A phenylalanine sits exposed on a helix of this target, with an arginine and an asparagine close by on the same helix. Around that greasy ring lie more oily side chains from neighboring strands and loops, and beyond them a few acidic residues. A binder here has to cover an oily patch while also satisfying charged and polar groups at its edge. The target is a DUF4391 domain-containing protein from Flavobacteriia, and the binder is a nanobody. Structures and outcomes alike were computed, the outcomes from scores of the modelled interface, and nothing was measured at the bench. Whether any of these designs really binds is unknown.

Target sequence: MVNELLSKSLKLPSQCWVKQKLPKTFFKRNFELTISEKKFLDEGNIIQQMEVTALVNVETSNISTFKDEYVTYEEIIFITVQTTHEQFDRQKNKIVDFIHKFIPNPTVVILHDVKQLLFSVAEKRINQNDNSKSVVEKTYISKSISFENQDNATSKFLDELSFEKANKINLFNYYQHFIQCCIGLQTAQINGTFVARPYQRSKEDAYVMEEIETLKYSIAALENQAKKETQLTEMVFINTEINKHRSKIEELTNKLSK

Starting nanobody sequence: QVQLVESGGGLVQAGGSLRLSCTASGRTSGLQESAWFRQAPGKEREFLATVTELFRVTYYMDSVKGRFTISRDKGKNTVYLQMDSLKPEDTAVYYCTANRGFVEEWQYWGQGTQVTVSS

Predicted complex (target, then binder):
């Protein structure tokens, strides 16, 4: 059950928990949605339910606010979104992007189906043309976590999300802790080990992981090209490029381990 | 039960300002969404602006954006509509509305307050 896992993992102060249903009409009523965004929201098997699960602010947590000319951290919102098992992998990026785009607050999105969940967090800045709105600069999505079968890295990740372990100097640092943990779980997919690294190192790791993914897509494209190629010299060239990319991936993977 | 009472309406010259108040009484805990509507003679009720407790989001129709400001004072259970640069076409009965939690339909309505903008 997602609620039981979140309670045991996050260990938020009792006054943080809200658990209030967030209907789709809230978005239609309070935001300017495009036609395609309305259609996406109205698809019954993509977003089945949304809930404001918890609020972390000065009053509920005693963690100080943080605000400068670029960012505002006065309230962190935990939103749980239910989807179907069929749609989970297909739609996960669109679902989390929709939430991060419209909710201006720093948000921890928990996407789940009947078997698994994932976390998503985002870095946002104040919209310079309208200070009441935000612009998403970067989105982070954890790997999926099974409710029943959790490996050692996943268990350490869930334990590290605990309110007691987070940096609580202010709400910006508290939210950064979730970013660090999400990135740490992503790197654990590559090197097998979960580590919650300092924020700046975690951001560097995220860019390294993006480069690895880009190289993997390039390799897949080159492999498909090689299947269609009949000239020997061109096949050798394609395989040489594949090997260069694989060597670069190995180099980048070693960087993540250090 | 929640009762909403609007106040602050009246007669004002074009270009002037008014501040409307909507005070909630009764079982006010859990009110999450508040809005202002208006209805001009012979016309349908028109949505103007919303404010939410959660997320602290405000939203305005284009016809009033930049001229009207919605706000709330949780301690006084009051929602305000500051109306600046008023025009004769802003003449209407102004209604406030509120919801407990997040619900599909607006639950509670005030009786309305008359705003008349003269040229």
């Amino acid at each position: 059950m997602v609620n039981e896992l979140l309670s045991k993992s996050l260990k938020l102060p009792s006054q943080c928990w809200v658990k209030q249903k967030l209907p789709k009409t809230f978005f239609k009523r309070n935001f300017e949605l495009t036609i395609s965004e309305k259609k996406f929201l109205d698809e019954g098997n993509i977003i089945q339910q949304m809930e404001v699960t918890a609020l972390v602010n000065v009053e509920t947590s005693n963690i100080s606010t943080f605000k400068d000319e670029y960012v505002t951290y006065e309230e962190i919102i935990f939103i749980t979104v239910q989807t179907t098992h069929e749609q989970f992998d297909r739609q996960k990026n669109k679902i989390v992007d929709f939430i991060h785009k419209f909710i201006p607050n720093p948000t921890v999105v928990i996407l789940h189906d009947v078997k698994q969940l994932l976390f998503s967090v985002a870095e946002k800045r104040i919209n310079q043309n309208d200070n009441s709105k935000s612009v998403v600069e970067k989105t982070y999505i954890s790997k999926s976590i099974s409710f029943e079968n959790q490996d050692n890295a996943t268990s350490k990740f869930l334990d590290e999300l605990s309110f007691e372990k987070a940096n609580k100097i202010n709400l910006f640092n508290y939210y950064q802790h979730f970013i660090q943990c999400c990135i740490g779980l992503q790197t654990a997919q590559i090197n097998g080990t979960f580590v919650a690294r300092p924020y700046q190192r975690s951001k560097e790791d995220a860019y390294v992981m993006e480069e690895i993914e880009t190289l993997k897509y390039s390799i897949a494209a080159l492999e498909n090209q090689a299947k269609k190629e009949t000239q020997l010299t061109e096949m050798v060239f394609i395989n040489t490029e594949i090997n260069k990319h694989r060597s670069k991936i190995e180099e980048l993977t070693n960087k993540l381990s250090k | 039960q929640v009762q909403l009472v609007e106040s602050g309406g009246g007669l004002v010259q074009a270009g002037g300002s008014l501040r409307l108040s909507c005070t909630a009484s009764g079982r006010t805990s859990g009110l999450q969404e508040s809005a202002w509507f208006r209805q001009a003679p012979g016309k349908e009720r028109e949505f103007l602006a919303t404010v939410t407790e959660l997320f602290r989001v405000t939203y305005y129709m284009d016809s009033v954006k930049g001229r009207f400001t919605i706000s709330r004072d949780k301690g006084k259970n009051t929602v305000y509509l500051q109306m600046d640069s008023l025009k004769p076409e802003d003449t209407a009965v102004y209604y406030c509305t509120a919801n407990r939690g997040f619900v599909e339909e607006w639950q509670y309505w005030g009786q309305g307050t008359q705003v008349t903008v003269s040229s």

Residues are numbered sequentially along each chain, not by an antibody scheme. The exposed phenylalanine is the target's F26, and its helix neighbors are R29 and N30. In the starting model, the binder's CDR2 supplied F55, set among the target's L22, F26, V52, I77 and I103, with L54, V57 and Y59 around it. CDR3 laid F102 over Q20, L22, P23 and F26, and CDR1 offered E33 to R29 in a salt bridge. Each step below altered the running best, which at first was this starting design.

It was through F to Y at position 55, together with Y to W at position 59, that the binder was first modified, and its predicted affinity for the target fell sharply. F55 had packed among L22, F26, V52, I77 and I103, while Y59 had rested on N30, F31 and E32. The variant's model was too uncertain to show what replaced those contacts. Tyrosine would bring a polar hydroxyl into oily surroundings, a plausible cost, but the two edits cannot be separated. Neither was kept.

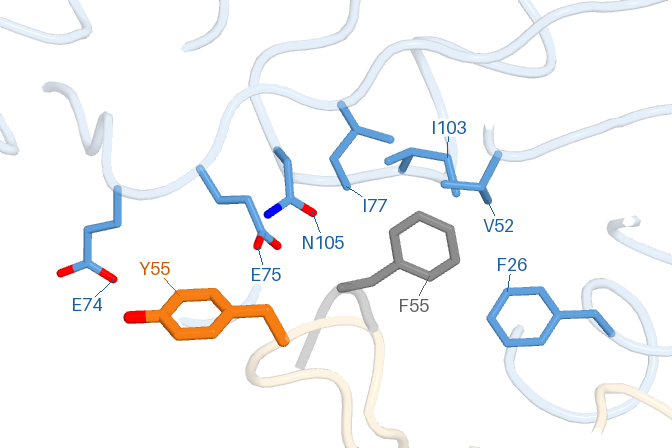
Close-up of F to Y at position 55, the variant laid onto the earlier design's pose, with the old side chain gray, the new one orange and the target's F26, V52, E74, E75, I77, I103 and N105 blue. In every panel, a dashed line is a polar contact in that particular model; the discussion ignores those that don't recur across predictions.

The variant with Y to W at position 59 and N to I at position 99 was predicted to bind the target far worse. Y59 had covered N30, F31 and E32 from CDR2; N99, in CDR3, had only grazed R29. Again the model gave no dependable placement for either new side chain. Tryptophan is bulkier than tyrosine and may not have fitted the same space, though the isoleucine could equally have contributed. The running best stayed as it was.

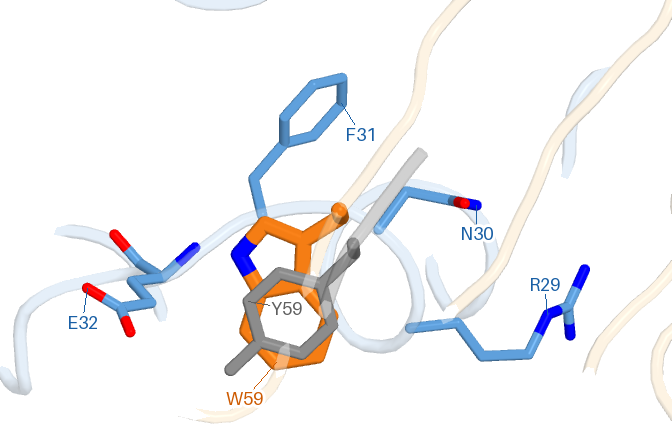
Close-up of Y to W at position 59, with the target's R29, N30, F31 and E32 drawn.

Computationally, the binder carrying Q to T at position 32 bound unfavorably compared with the running best. This CDR1 residue had made only slight contact with the target's Q20, and the threonine could not be placed with confidence. Threonine is shorter and has no amide, so it may have given up what little reach the glutamine had. So faint a contact hardly explains the loss, however. Q32 was retained.

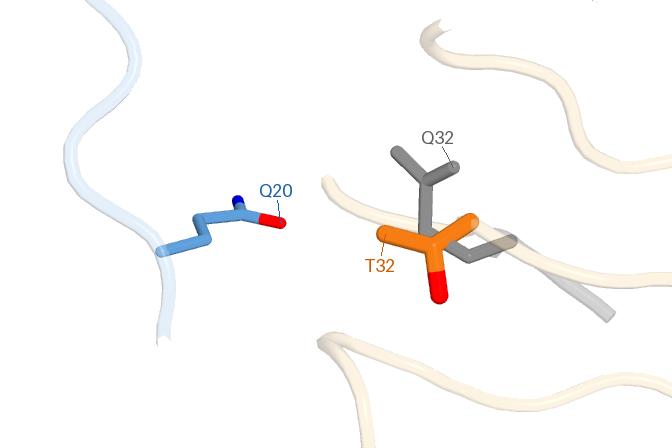
Close-up of Q to T at position 32, with the target's Q20 drawn.

Judged against the running best, the variant with Y to K at position 59 and V to A at position 103 had a firmer predicted hold on the target. K59 still packed on N30 and F31, gave up the contact with E32, and used its side chain to hydrogen-bond the backbone of K28. In CDR3, A103 kept the hydrogen bond that V103's backbone had made to R29, as a bond that does not rely on the side chain might be expected to do. Nearby, the binder's framework K65 gained a salt bridge with E32. The contacts do not say which edit brought the gain. Both were carried forward.

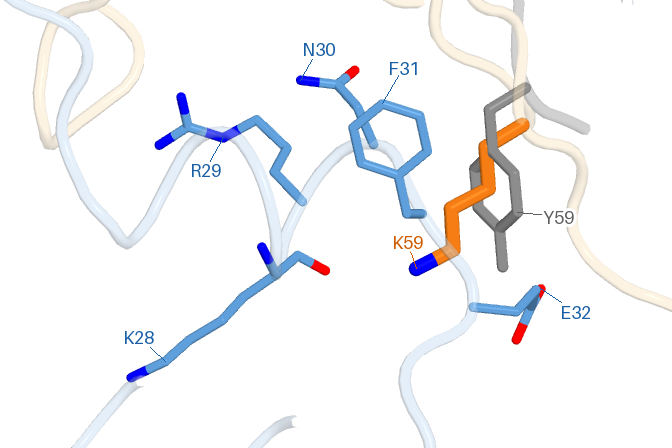
Close-up of Y to K at position 59, with the target's K28, R29, N30, F31 and E32 drawn.

The binder was next changed by T to V at position 52, and what followed for predicted binding was enhancement. This CDR2 residue had packed on F26 as threonine; as valine it touched both F26 and N30. The two side chains are similar in size, so the likeliest benefit is the swap of a polar hydroxyl for an oily methyl beside F26. V52 joined the running best.

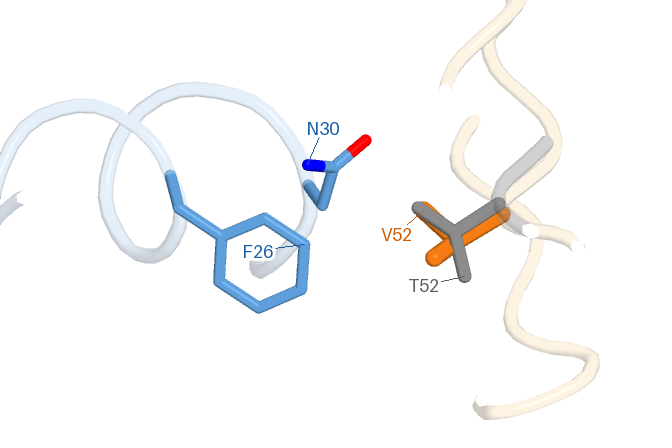
Close-up of T to V at position 52, with the target's F26 and N30 drawn.

Incorporating T to R at position 50 and L to I at position 54 was predicted to reduce affinity. T50 had hydrogen-bonded N30. R50 instead packed on R29 and bonded its backbone through the side chain, but it also set one positive charge close to another. L54 had packed on the target's V52, L55 and I77, whereas I54 kept only L55. The binder's F102 gained a backbone hydrogen bond to R29, while its V52 lost N30 and its K59 lost F31. Crowded positive charge and thinner oily packing could both have hurt, and the pair leaves their shares unknown. Both edits were dropped.

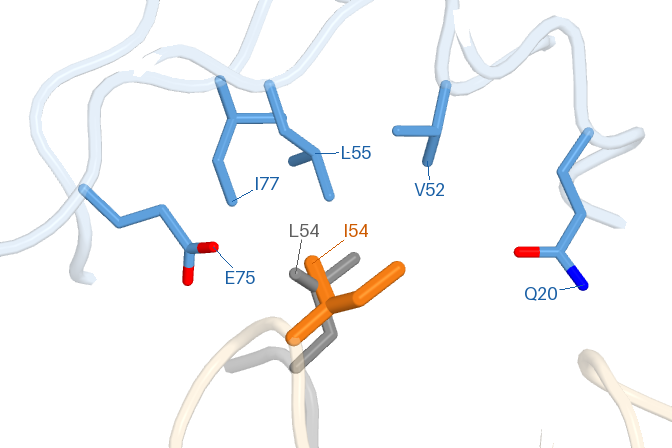
Close-up of L to I at position 54, with the target's Q20, V52, L55, E75 and I77 drawn.

It was through K to Y at position 59 that the binder was modified next, and its predicted affinity for the target rose. The lysine in the running best had packed on N30 and F31, and its side chain had hydrogen-bonded the backbone of K28 and F31. Tyrosine gave up those bonds and packed on N30, F31 and E32. A broad aromatic ring probably suits F31 better than a flexible charged chain does. Y59 was therefore restored, alongside V52 and A103.

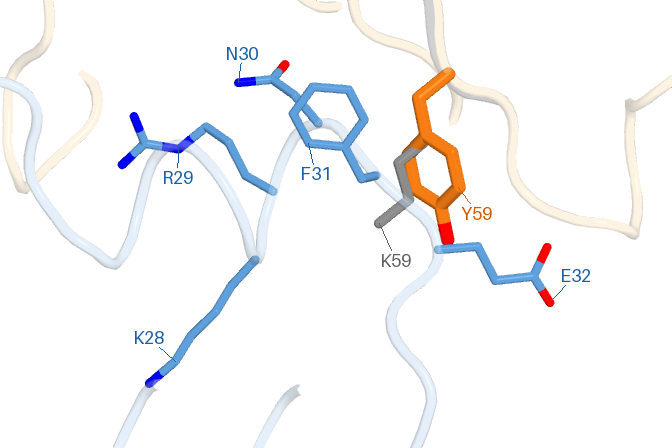
Close-up of K to Y at position 59, with the target's K28, R29, N30, F31 and E32 drawn.

The variant with L to K at position 54 was predicted to bind the target worse. L54 had packed on the target's V52, L55 and I77. K54 held on to L55, formed a salt bridge with E75 and made a backbone hydrogen bond to N105, but it no longer touched V52 or I77. Elsewhere, the binder's E104 came to rest on P23. The new charge pair apparently did not repay the oily contact that was lost. L54 stayed.

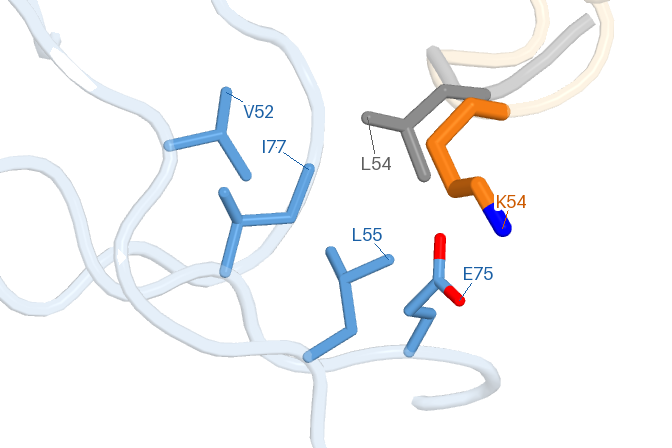
Close-up of L to K at position 54, with the target's V52, L55, E75 and I77 drawn.

Computationally, the binder carrying E to V at position 105 bound comparably to the running best. E105 lies in CDR3, at the rim of the interface, and had only the lightest contact with R29. Valine touched R29 just as lightly. An acid beside an arginine sounds valuable, but at this slight degree of contact the charge probably counted for little. E105 was kept.

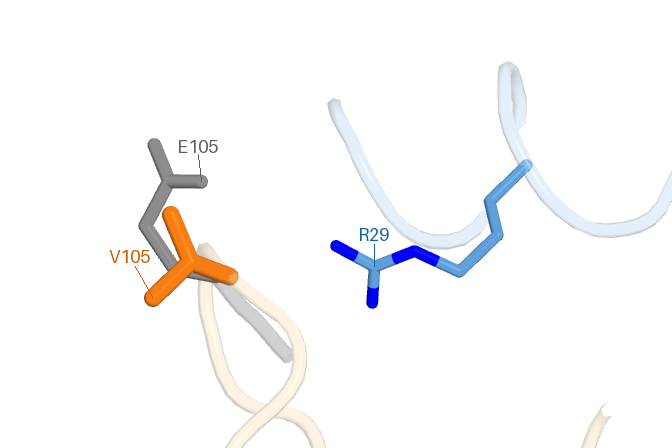
Close-up of E to V at position 105, with the target's R29 drawn.

Judged against the running best, the variant with Y to W at position 59 and F to T at position 102 had a far looser predicted hold on the target. Y59 had packed on N30, F31 and E32, and F102 on Q20, L22, P23 and F26. Neither replacement could be placed reliably. Threonine is too small to cover what a phenylalanine ring covers, which may account for part of the loss, but the tryptophan changed at the same time. Y59 and F102 both remained.

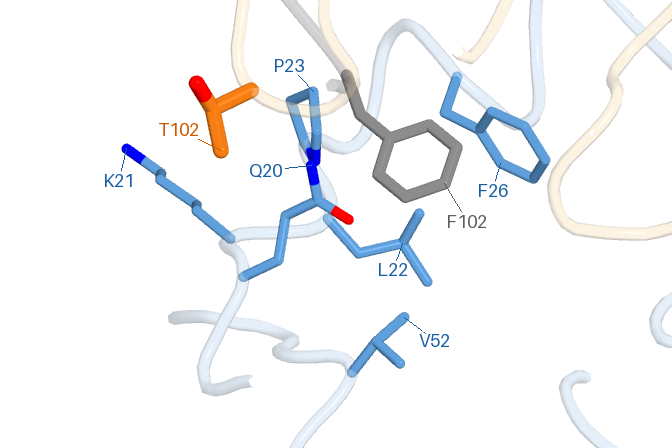
Close-up of F to T at position 102, the variant laid onto the earlier design's pose, with the target's Q20, K21, L22, P23, F26 and V52 drawn.

The binder was then changed by F to W at position 55, and what followed for predicted binding was severe impairment. In the running best, F55 packed on F26, I77 and I103. W55 touched all three and added L22 and V52 of the target, so a count of neighbors would have misled. Meanwhile the binder's own V52 lost N30, and its L54 lost I77. The larger ring may have disturbed the packing around it. F55 was kept.

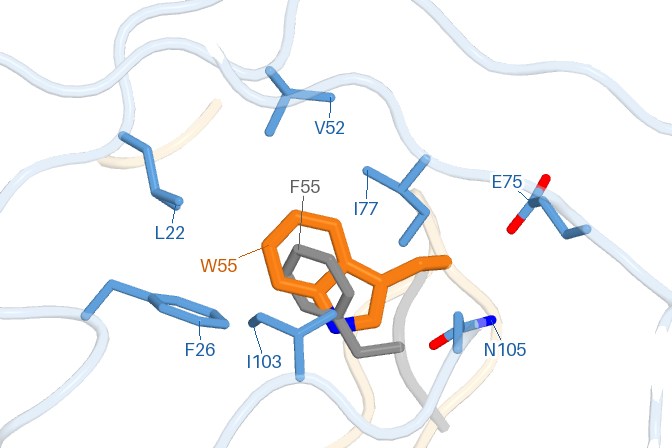
Close-up of F to W at position 55, with the target's L22, F26, V52, E75, I77, I103 and N105 drawn.

Incorporating R to L at position 100 and E to G at position 105 was predicted not to alter affinity. R100 had no lasting contact with the target, and neither did L100. At position 105, glycine grazed R29 much as glutamate had. The binder's E104 exchanged a side-chain hydrogen bond to T25 for a backbone one, and its D62 no longer sat near the like-charged E32. With so little contact at either edited position, a small effect is unsurprising. The running best was unchanged.

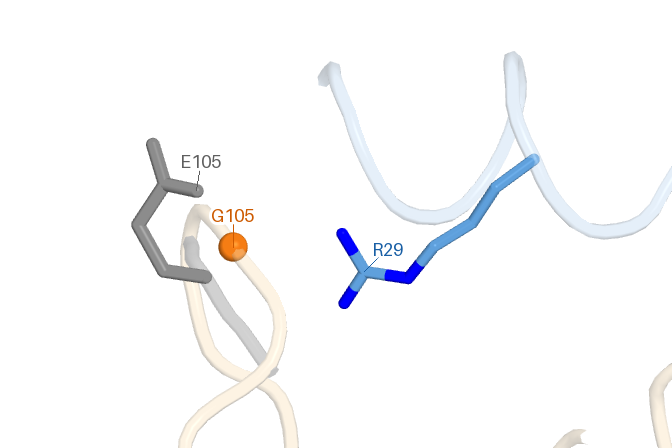
Close-up of E to G at position 105, with the target's R29 drawn.

It was through E to H at position 105 that the binder was modified in the following step, and its predicted affinity for the target held steady. Histidine, like the glutamate before it, only brushed R29. A side chain with so little contact probably has little influence, whatever its charge. E105 stayed.

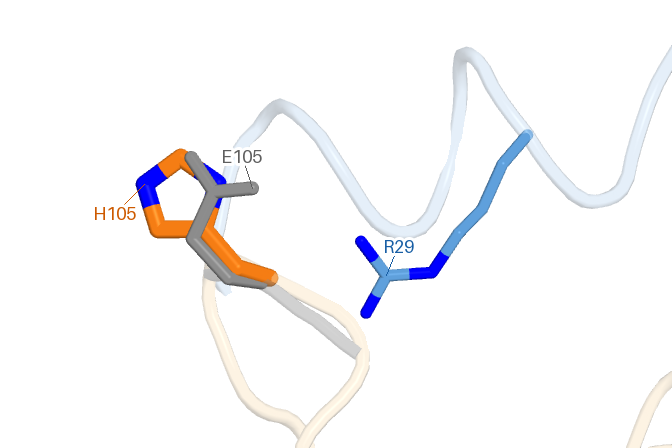
Close-up of E to H at position 105, with the target's R29 drawn.

The variant with T to S at position 50 was predicted to bind the target about as well. T50 had hydrogen-bonded N30, and S50 did the same, while the binder's E104 gained a backbone hydrogen bond to T25. Serine keeps threonine's hydroxyl and loses only a methyl, which fits the lack of change. T50 was kept.

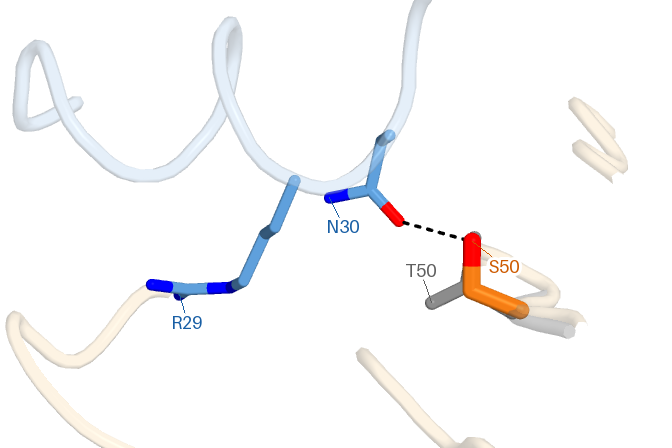
Close-up of T to S at position 50, with the target's R29 and N30 drawn.

The overall best was therefore the design reached when tyrosine returned to position 59. It differs from the start only by T to V at position 52 and V to A at position 103, and it was predicted to bind far better than the start.

Final nanobody sequence: QVQLVESGGGLVQAGGSLRLSCTASGRTSGLQESAWFRQAPGKEREFLATVVELFRVTYYMDSVKGRFTISRDKGKNTVYLQMDSLKPEDTAVYYCTANRGFAEEWQYWGQGTQVTVSS

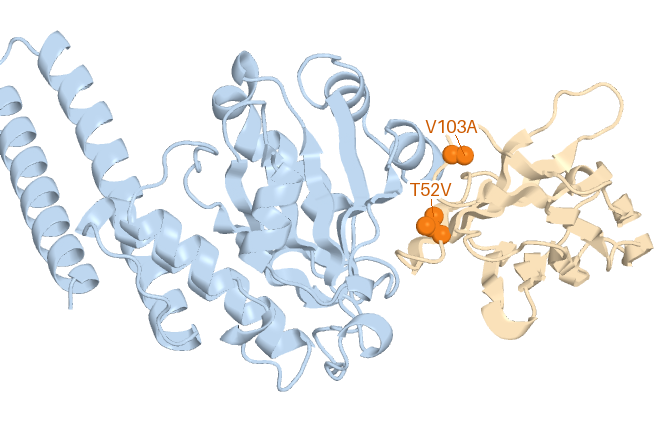
The whole final complex, with the target pale blue, the binder pale orange and the side chains that differ from the start shown as orange spheres.

The predictions favor a binder that meets F26 and its oily surroundings with well-fitted, uncharged side chains. Position 55 wants phenylalanine: tryptophan alone was costly despite touching more residues, and tyrosine failed in company with another edit. Position 54 wants leucine, since lysine lost ground even with a salt bridge to E75; isoleucine was tried only beside R50, so its own effect is open. Position 52 does better with valine than with threonine against F26.

Position 59 favors tyrosine over lysine in a direct comparison. Tryptophan there did badly each time, but always with a partner edit, so it is suspect rather than proven harmful. F102 covers Q20, L22, P23 and F26 and looks worth keeping, though its only replacement, threonine, was also tested in a pair. Alanine at position 103 arrived with K59; because tyrosine later outdid that lysine, the alanine probably helped, but it was never tested alone.

At position 50, a small hydroxyl side chain that bonds N30 is enough, and an arginine facing R29 is best avoided. Q32 merits keeping even though its contact is faint. Position 105 tolerated valine and histidine, and glycine when paired with L100, so it offers freedom more than affinity. E33, which pairs with R29, and R56, which pairs with E74 in the final model, were never varied; their charges suit their partners, and leaving them alone is the cautious choice.